# Reviewing a nanobody against a DUF2969 domain-containing protein

The starting design is a nanobody that lies across the strands of a DUF2969 domain-containing protein, touching it with all three CDR loops and a little of its framework.

Target sequence: MAKKDKKIEVNVKDIERRHQPVQQVFIGKRLIGEVLADGNRFKALLTADESEFYVRSQEEGLEVVLQQYHLHQG

Starting nanobody: QVQLVQSGGGLVQAGGSLRLSCAASVRFDEISRVGWYRQAPGKQRELVADISRSGRTYYADSGKGRFTISRDNAKNTVYLQMNRLKPEDTAVYYCHAETLSIDVSEAWGQGTQVTVSS

In silico complex, binder last:
Amino acid sequence: MAKKDKKIEVNVKDIERRHQPVQQVFIGKRLIGEVLADGNRFKALLTADESEFYVRSQEEGLEVVLQQYHLHQG
Amino acid sequence: QVQLVQSGGGLVQAGGSLRLSCAASVRFDEISRVGWYRQAPGKQRELVADISRSGRTYYADSGKGRFTISRDNAKNTVYLQMNRLKPEDTAVYYCHAETLSIDVSEAWGQGTQVTVSS
């Protein structure tokens, strides 16, 4: 009997909002967070509770979104 | 599939008020933000106001202080109250929603004309 493999599919979609780049982060097909420009920095915004985390790069923002998503999976 | 059905709009004299409505075919917990854009003849479509899933509001400078966005979650409807209207507010107003789904990331209403006479 094959065991069920856990698949976590992270998808990223780049959009423009108010003339600024926004990186949307999905698990599967569901939005879990966004990384937005914030002056010289970036901001990670969680979809579930709209918590904001200030970060230095887009890559750090993505990491924060994923980390916070996993911490809230109870 | 998300559908947005608009109502309201029309002709009003300068200084008057109008209330725009936009009913969504899905619950607002499936929508990350919803709001209003407008487009005047010969101009680019511009954001007027939106409201996030938690109720945080944004207003473009052109309507700040005169426009109020609100929503009724039980009716899946968002409203734009427009007060002290000016001729430069004349435009087609579009309801717009961003969803939580990568497959249907956004939806637009059909548009409603607002005409403000001097």
């Amino acid at each position: 009997m094959a065991k069920k493999d856990k698949k976590i599919e992270v998808n990223v979609k780049d959009i423009e909002r108010r003339h600024q780049p926004v990186q949307q982060v999905f698990i599967g097909k569901r939005l879990i967070g966004e990384v937005l420009a914030d002056g010289n920095r970036f901001k990670a915004l969680l979809t579930a509770d709209e918590s904001e985390f200030y970060v230095r790069s887009q890559e750090e923002g993505l990491e924060v979104v994923l980390q916070q998503y996993h911490l809230h999976q109870g | 599939q998300v559908q947005l059905v608009q109502s309201g709009g029309g002709l009003v004299q300068a200084g008057g008020s109008l209330r725009l409505s936009c009913a969504a075919s899905v619950r607002f917990d499936e929508i990350s933000r919803v709001g209003w854009y407008r487009q005047a003849p010969g101009k680019q479509r511009e954001l007027v106001a939106d409201i996030s899933r938690s109720g945080r509001t944004y207003y473009a400078d052109s309507g700040k202080g005169r426009f109020t966005i609100s929503r009724d979650n039980a009716k899946n409807t968002v409203y734009l109250q427009m007060n002290r209207l000016k001729p430069e507010d004349t435009a087609v107003y579009y309801c717009h929603a961003e969803t939580l789904s990568i497959d249907v990331s956004e939806a637009w209403g059909q548009g409603t004309q607002v005409t403000v006479s001097s």

Every structure and binding effect described here is computed, not measured. Residues are numbered sequentially along each chain, without an antibody numbering scheme.

In CDR3, L100 and I102 form backbone hydrogen bonds with target L31 and K29, while E98 and D103 form salt bridges with target R17 and K29. CDR2 gathers around target E50, and its Y58 joins framework L47 against target R18. In CDR1, E30 pairs with target R30, and R33 lies against target R17.

Each design is compared with the parent sequence, meaning the best one up to that point.

## 1. R33I

R33I, in CDR1, is predicted to improve binding. The arginine rests against target R17, putting like charges close together. Isoleucine keeps that contact without the charge, so relief of repulsion is a likely contributor. I33 enters the parent sequence.

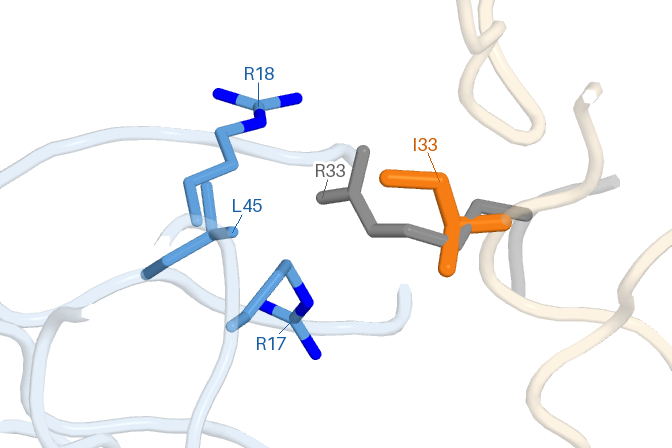
R33I beside target R17, R18 and L45, with the old side chain in gray, the new one in orange and target residues in blue. In every panel, a dashed line is a polar contact in that particular model; the text follows the consensus of the predictions, so the two can differ.

## 2. I33R, T99G and I102P

With I33R in CDR1 and T99G and I102P in CDR3, the nanobody is expected to be a much weaker binder. It cannot be placed reliably on the target, so only the parent's contacts offer clues. Arginine restores the positive charge at position 33, glycine loosens a position that grazes target L31, and proline replaces a residue whose backbone bonds to target K29. This design cannot separate their effects, and none is kept.

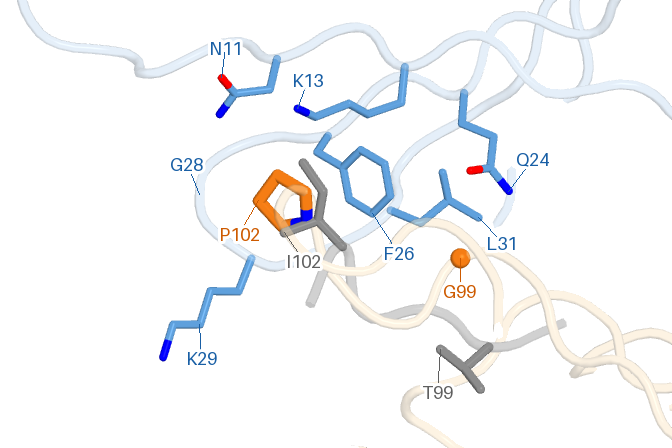
I102P and T99G, with target residues including F26, K29 and L31.

## 3. S101N

The predicted effect of S101N, in CDR3, is neutral. Serine and asparagine both only brush target F26 and K29, which suggests that neither side chain contributes much. A salt bridge appears elsewhere, between binder R56 and target E50, without evident benefit. The parent sequence keeps S101.

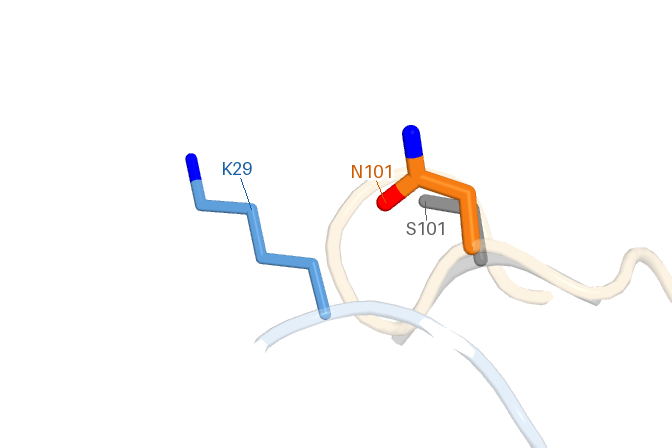
S101N next to target K29.

## 4. S32L

S32L, in CDR1, is expected to give a stronger binder. Serine hardly reaches target L31, whereas leucine settles against it. The gain probably comes from covering this nonpolar side chain on an otherwise highly charged surface. L32 is carried forward alongside I33.

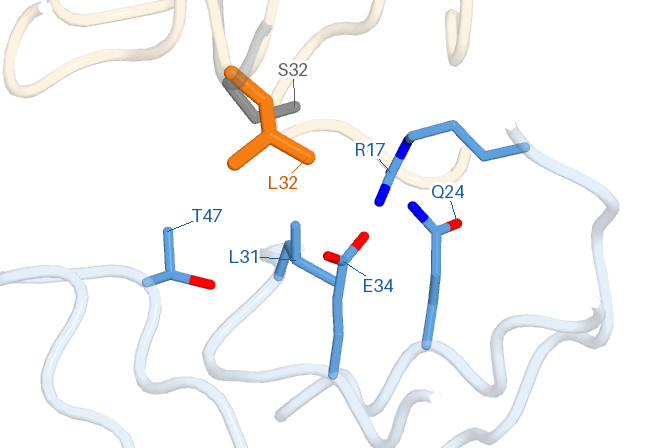
S32L among target R17, Q24, L31, E34 and T47.

## 5. I33Q, E98Q and D103Y

Combining I33Q in CDR1 with E98Q and D103Y in CDR3 is predicted to impair binding severely. No dependable model of the complex emerges. In the parent sequence, E98 and D103 form salt bridges with target R17 and K29, and neutral replacements cannot do that. Glutamine also makes position 33 polar where it meets target R17. The lost charge pairs are a plausible cause, though no substitution is tested alone. All three are dropped.

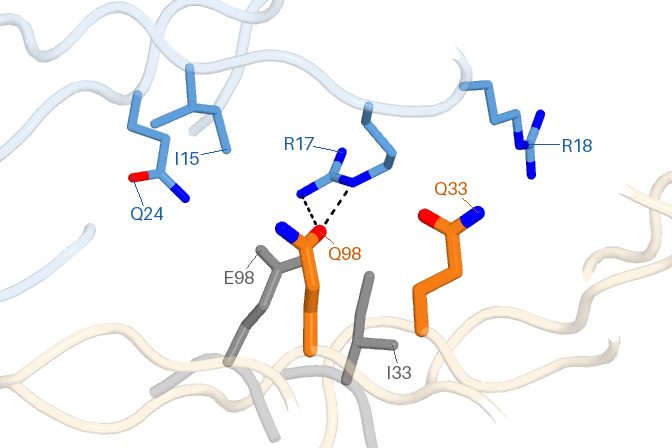
E98Q and I33Q near target I15, R17, R18 and Q24.

## 6. R56K

R56K, in CDR2, is predicted to leave binding about the same. Lysine preserves the salt bridge that arginine makes with target E52, so either positive side chain appears adequate here. R56 stays.

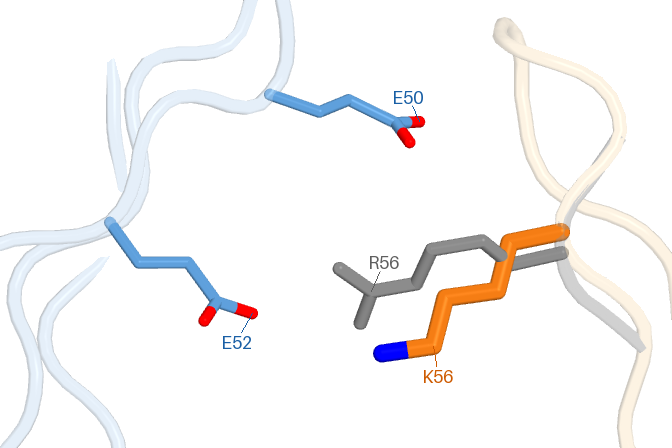
R56K with target E50 and E52.

## 7. I33E

For I33E, in CDR1, the predicted effect is strongly negative. Glutamate trades isoleucine's packing against target R17 for salt bridges with target R17 and R18. These look favorable, so the contacts do not explain the result. One possibility is that stripping water from a charged group at this spot costs more than the pairing repays, which would also fit isoleucine outperforming arginine. The parent sequence retains I33.

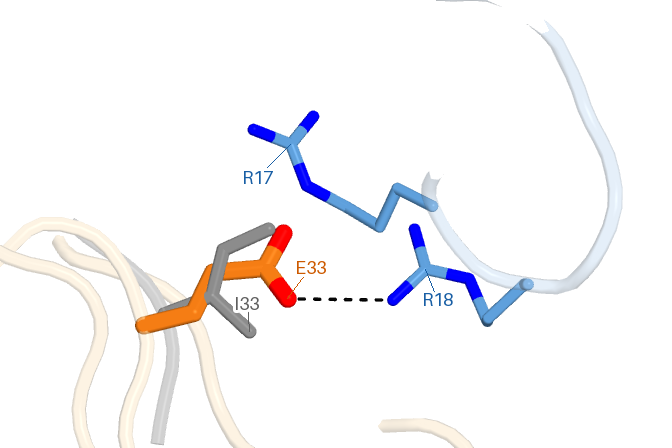
I33E beside target R17 and R18.

## 8. I102P

On its own, the CDR3 substitution I102P is expected to make a far weaker binder. Isoleucine lies against target F26 and K29 and shares a backbone hydrogen bond with the latter. With proline, the nanobody has no well-defined position on the target.

Proline lacks an amide hydrogen and restricts the backbone, so it may disrupt both the pairing and the packing. This substitution could be enough to explain design 2, although that does not clear the other two changes made there. I102 is retained.

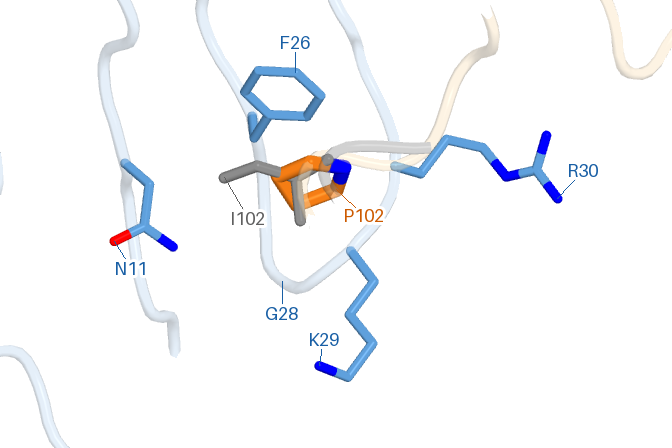
I102P with target N11, F26, G28, K29 and R30.

## 9. R53G

R53G, in CDR2, is predicted to impair binding. Arginine hydrogen-bonds to the backbone of target T47, while its own backbone bonds to target E50. Glycine makes neither bond and keeps only a glancing contact with E50. Removing the side chain probably costs the first directly, and added flexibility may cost the second. R53 remains in the parent sequence.

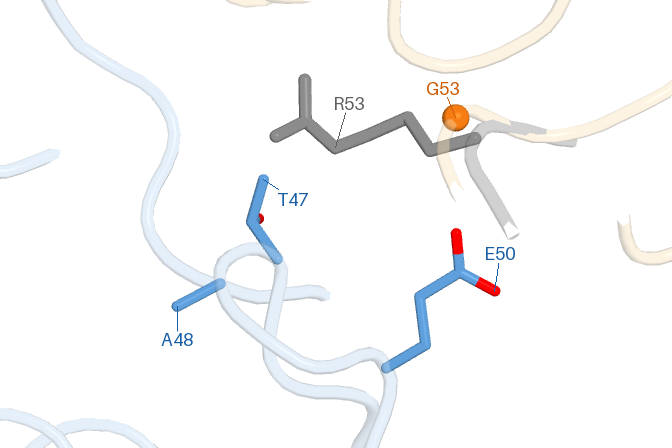
R53G near target T47, A48 and E50.

## 10. S101N

Tried in a parent sequence that now carries L32, S101N again has essentially no predicted effect. Both side chains remain at the fringe of target F26 and K29, reinforcing the impression that this CDR3 position tolerates the exchange. It is not adopted.

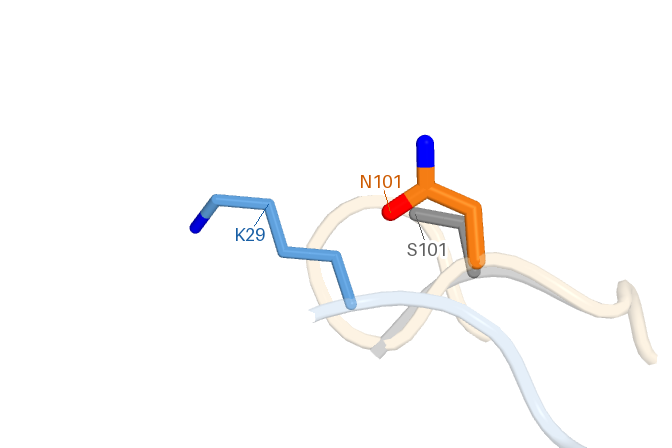
S101N shown with target K29.

## 11. Y58R

A nanobody carrying Y58R in CDR2 is expected to be a much weaker binder. Tyrosine rests against target R18, and an aromatic ring is a good partner for arginine's flat charged group. The substitution puts another positive charge there, making repulsion and lost packing the likely causes. Binder E98 is no longer close to the like-charged target E34, but any relief is evidently too small. Y58 stays.

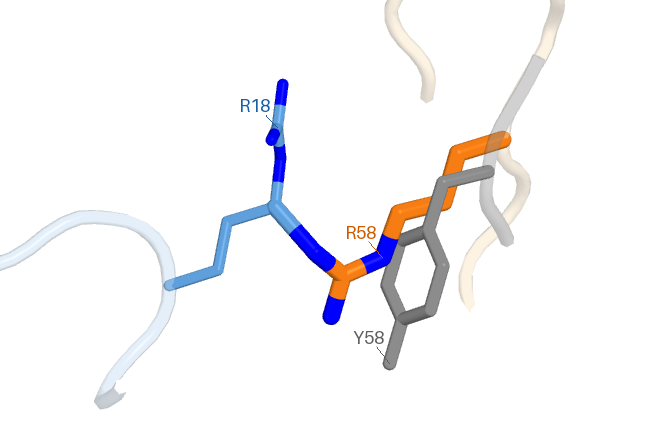
Y58R next to target R18.

## 12. L32Y, D50E and L100T

The predicted effect of L32Y, D50E and L100T, one in each CDR, is negative. Y32 keeps the contact with target L31, reaches target E34 and T47, and hydrogen-bonds to E34. Glutamate at binder position 50 preserves aspartate's salt bridge with target R18.

T100 retains its backbone bond and packing with target L31 but gives up leucine's contacts with target R30 and T47. The salt bridge from binder E30 to target R30 also disappears. These losses may outweigh tyrosine's additions, though the cause cannot be assigned to one substitution. The parent sequence is unchanged.

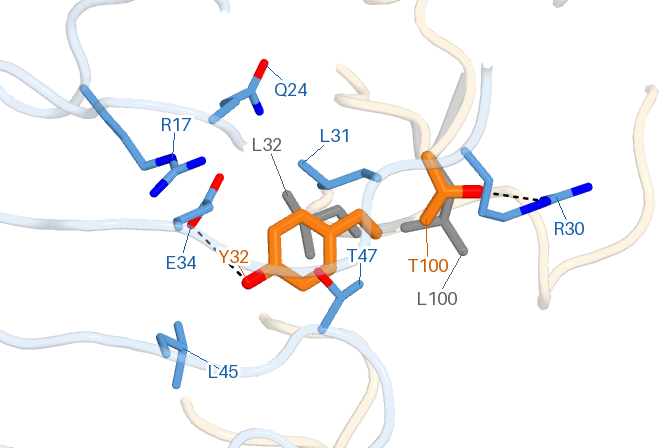
L100T and L32Y, with target residues including R30, L31, E34 and T47.

## 13. S54E, E98D and L100G

Together, S54E in CDR2 and E98D and L100G in CDR3 are predicted to impair binding greatly. The modelled placement is too uncertain to show new contacts, but each substitution carries a risk. Glutamate brings a negative charge to where serine hydrogen-bonds with target E50. Aspartate shortens the reach toward target R17. Glycine removes the side chain that meets target R30, L31 and T47. Their separate costs are unknown, and none is carried forward.

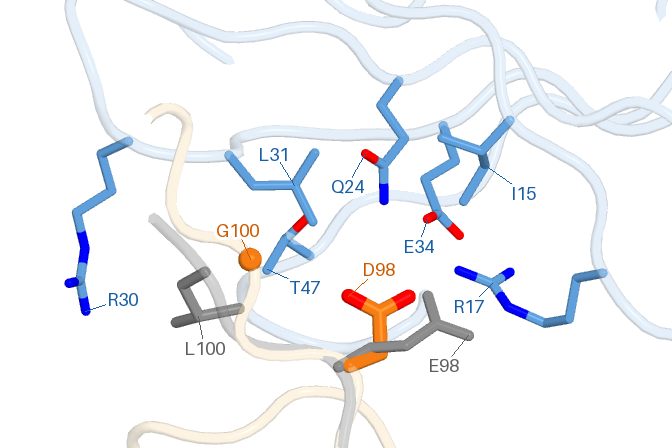
L100G and E98D, with the variant laid onto the earlier design's pose, near target residues including R17, R30, L31 and T47.

## 14. L100V

L100V, in CDR3, is expected to give neither a stronger nor a weaker binder. Valine keeps the backbone bond to target L31 and the contact with target R30, but no longer packs against target L31 or T47. Binder R53 now leans on T47, perhaps compensating. A smaller hydrophobic side chain thus seems acceptable, although the parent sequence keeps leucine.

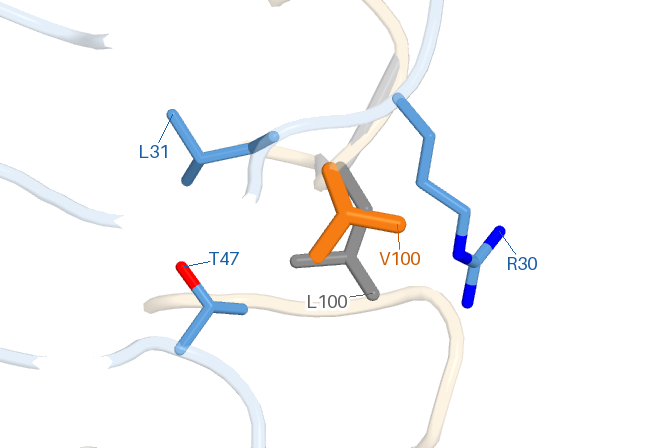
L100V beside target R30, L31 and T47.

## 15. S105G

Predicted binding is about the same with S105G, in CDR3. Serine's hydrogen bond to target K13 is lost, leaving only marginal contact. That bond seems to be worth little, perhaps because water can satisfy both partners. The substitution is not kept.

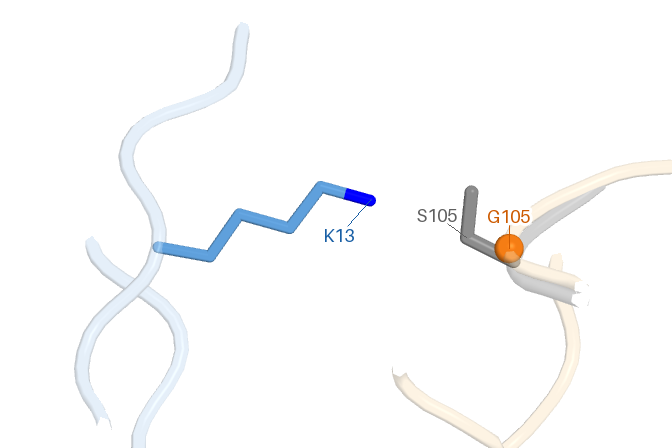
S105G next to target K13.

## 16. E30R, L32F and Y58F

E30R and L32F in CDR1, combined with Y58F in CDR2, are predicted to impair binding. At binder position 30, a salt bridge with target R30 becomes an encounter between positive charges, and binder L100 also loses contact with that arginine. F32 extends beyond target L31 to E34, L45, T47 and E50, while F58 still lies against target R18.

The charge reversal is a plausible cause, but it is not isolated, and a bulky ring beside the target's acidic residues could also carry a cost. All three are discarded.

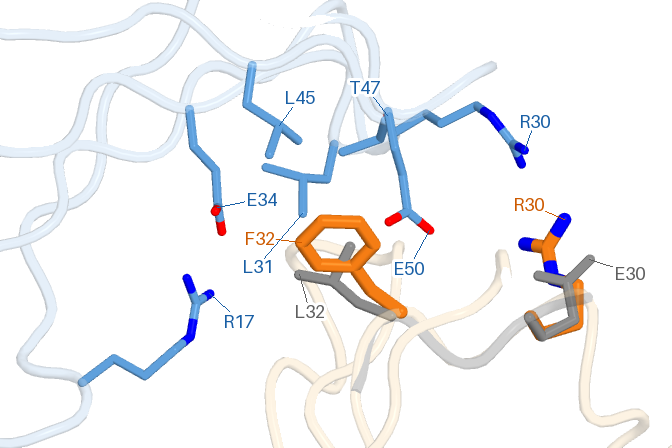
L32F and E30R, with target residues including R30, L31, E34, L45, T47 and E50.

## 17. F28L, D29S and S105P

The predicted effect of F28L and D29S in CDR1, with S105P in CDR3, is positive. Position 28 has no lasting contact with the target before or after. S29 loses aspartate's faint contact with target R30, and P105 gives up the hydrogen bond to target K13. Elsewhere, binder E98 gains packing against target R17, while binder L100 loses it against target R30 and T47.

These contacts do not readily explain the improvement. A change in loop shape or stiffness is possible, but no single substitution can be credited. All three are kept.

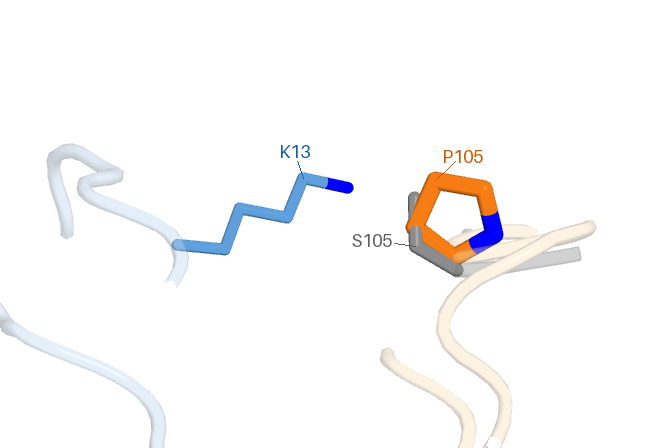
S105P beside target K13.

## The final design

Design 17 is the best overall. It carries F28L, D29S, S32L, R33I and S105P, has a confidently modelled interface, and is expected to be a much stronger binder than the starting nanobody.

Final sequence: QVQLVQSGGGLVQAGGSLRLSCAASVRLSEILIVGWYRQAPGKQRELVADISRSGRTYYADSGKGRFTISRDNAKNTVYLQMNRLKPEDTAVYYCHAETLSIDVPEAWGQGTQVTVSS

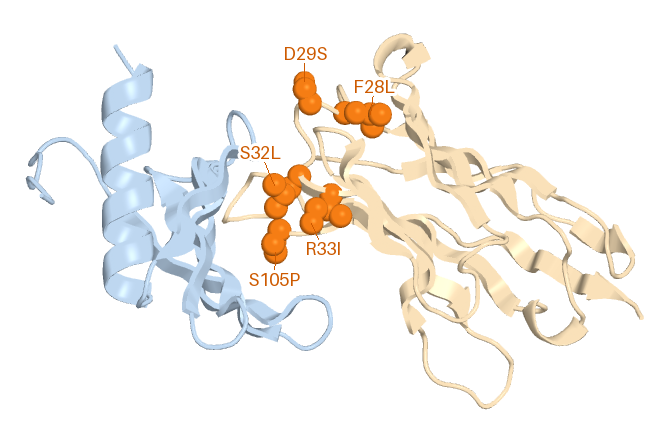
The whole final complex, with the target in pale blue, the binder in pale orange and side chains that differ from the start as orange spheres.

## What this target wants from a binder

The predictions favor a CDR3 backbone that pairs with target K29 and L31, supported by hydrophobic side chains: leucine or valine at binder position 100 and isoleucine at 102. In CDR1, they favor leucine at 32 against target L31 and isoleucine at 33 against target R17. Aromatic residues at 32 reach further, but appear only in combinations predicted to impair binding.

In CDR2, the favored arrangement has S52, R53 and S54 hydrogen-bonding to target E50, arginine or lysine at 56 facing target E52, and tyrosine at 58 against target R18. The best design also keeps binder E30, D50, E98 and D103 paired with target R30, R18, R17 and K29, respectively, although none of these acidic residues is varied alone. Positions 101 and 105 appear more forgiving.

The predictions argue against proline at 102, glycine at 53, arginine at 58 and either charge at 33, even one that forms new salt bridges.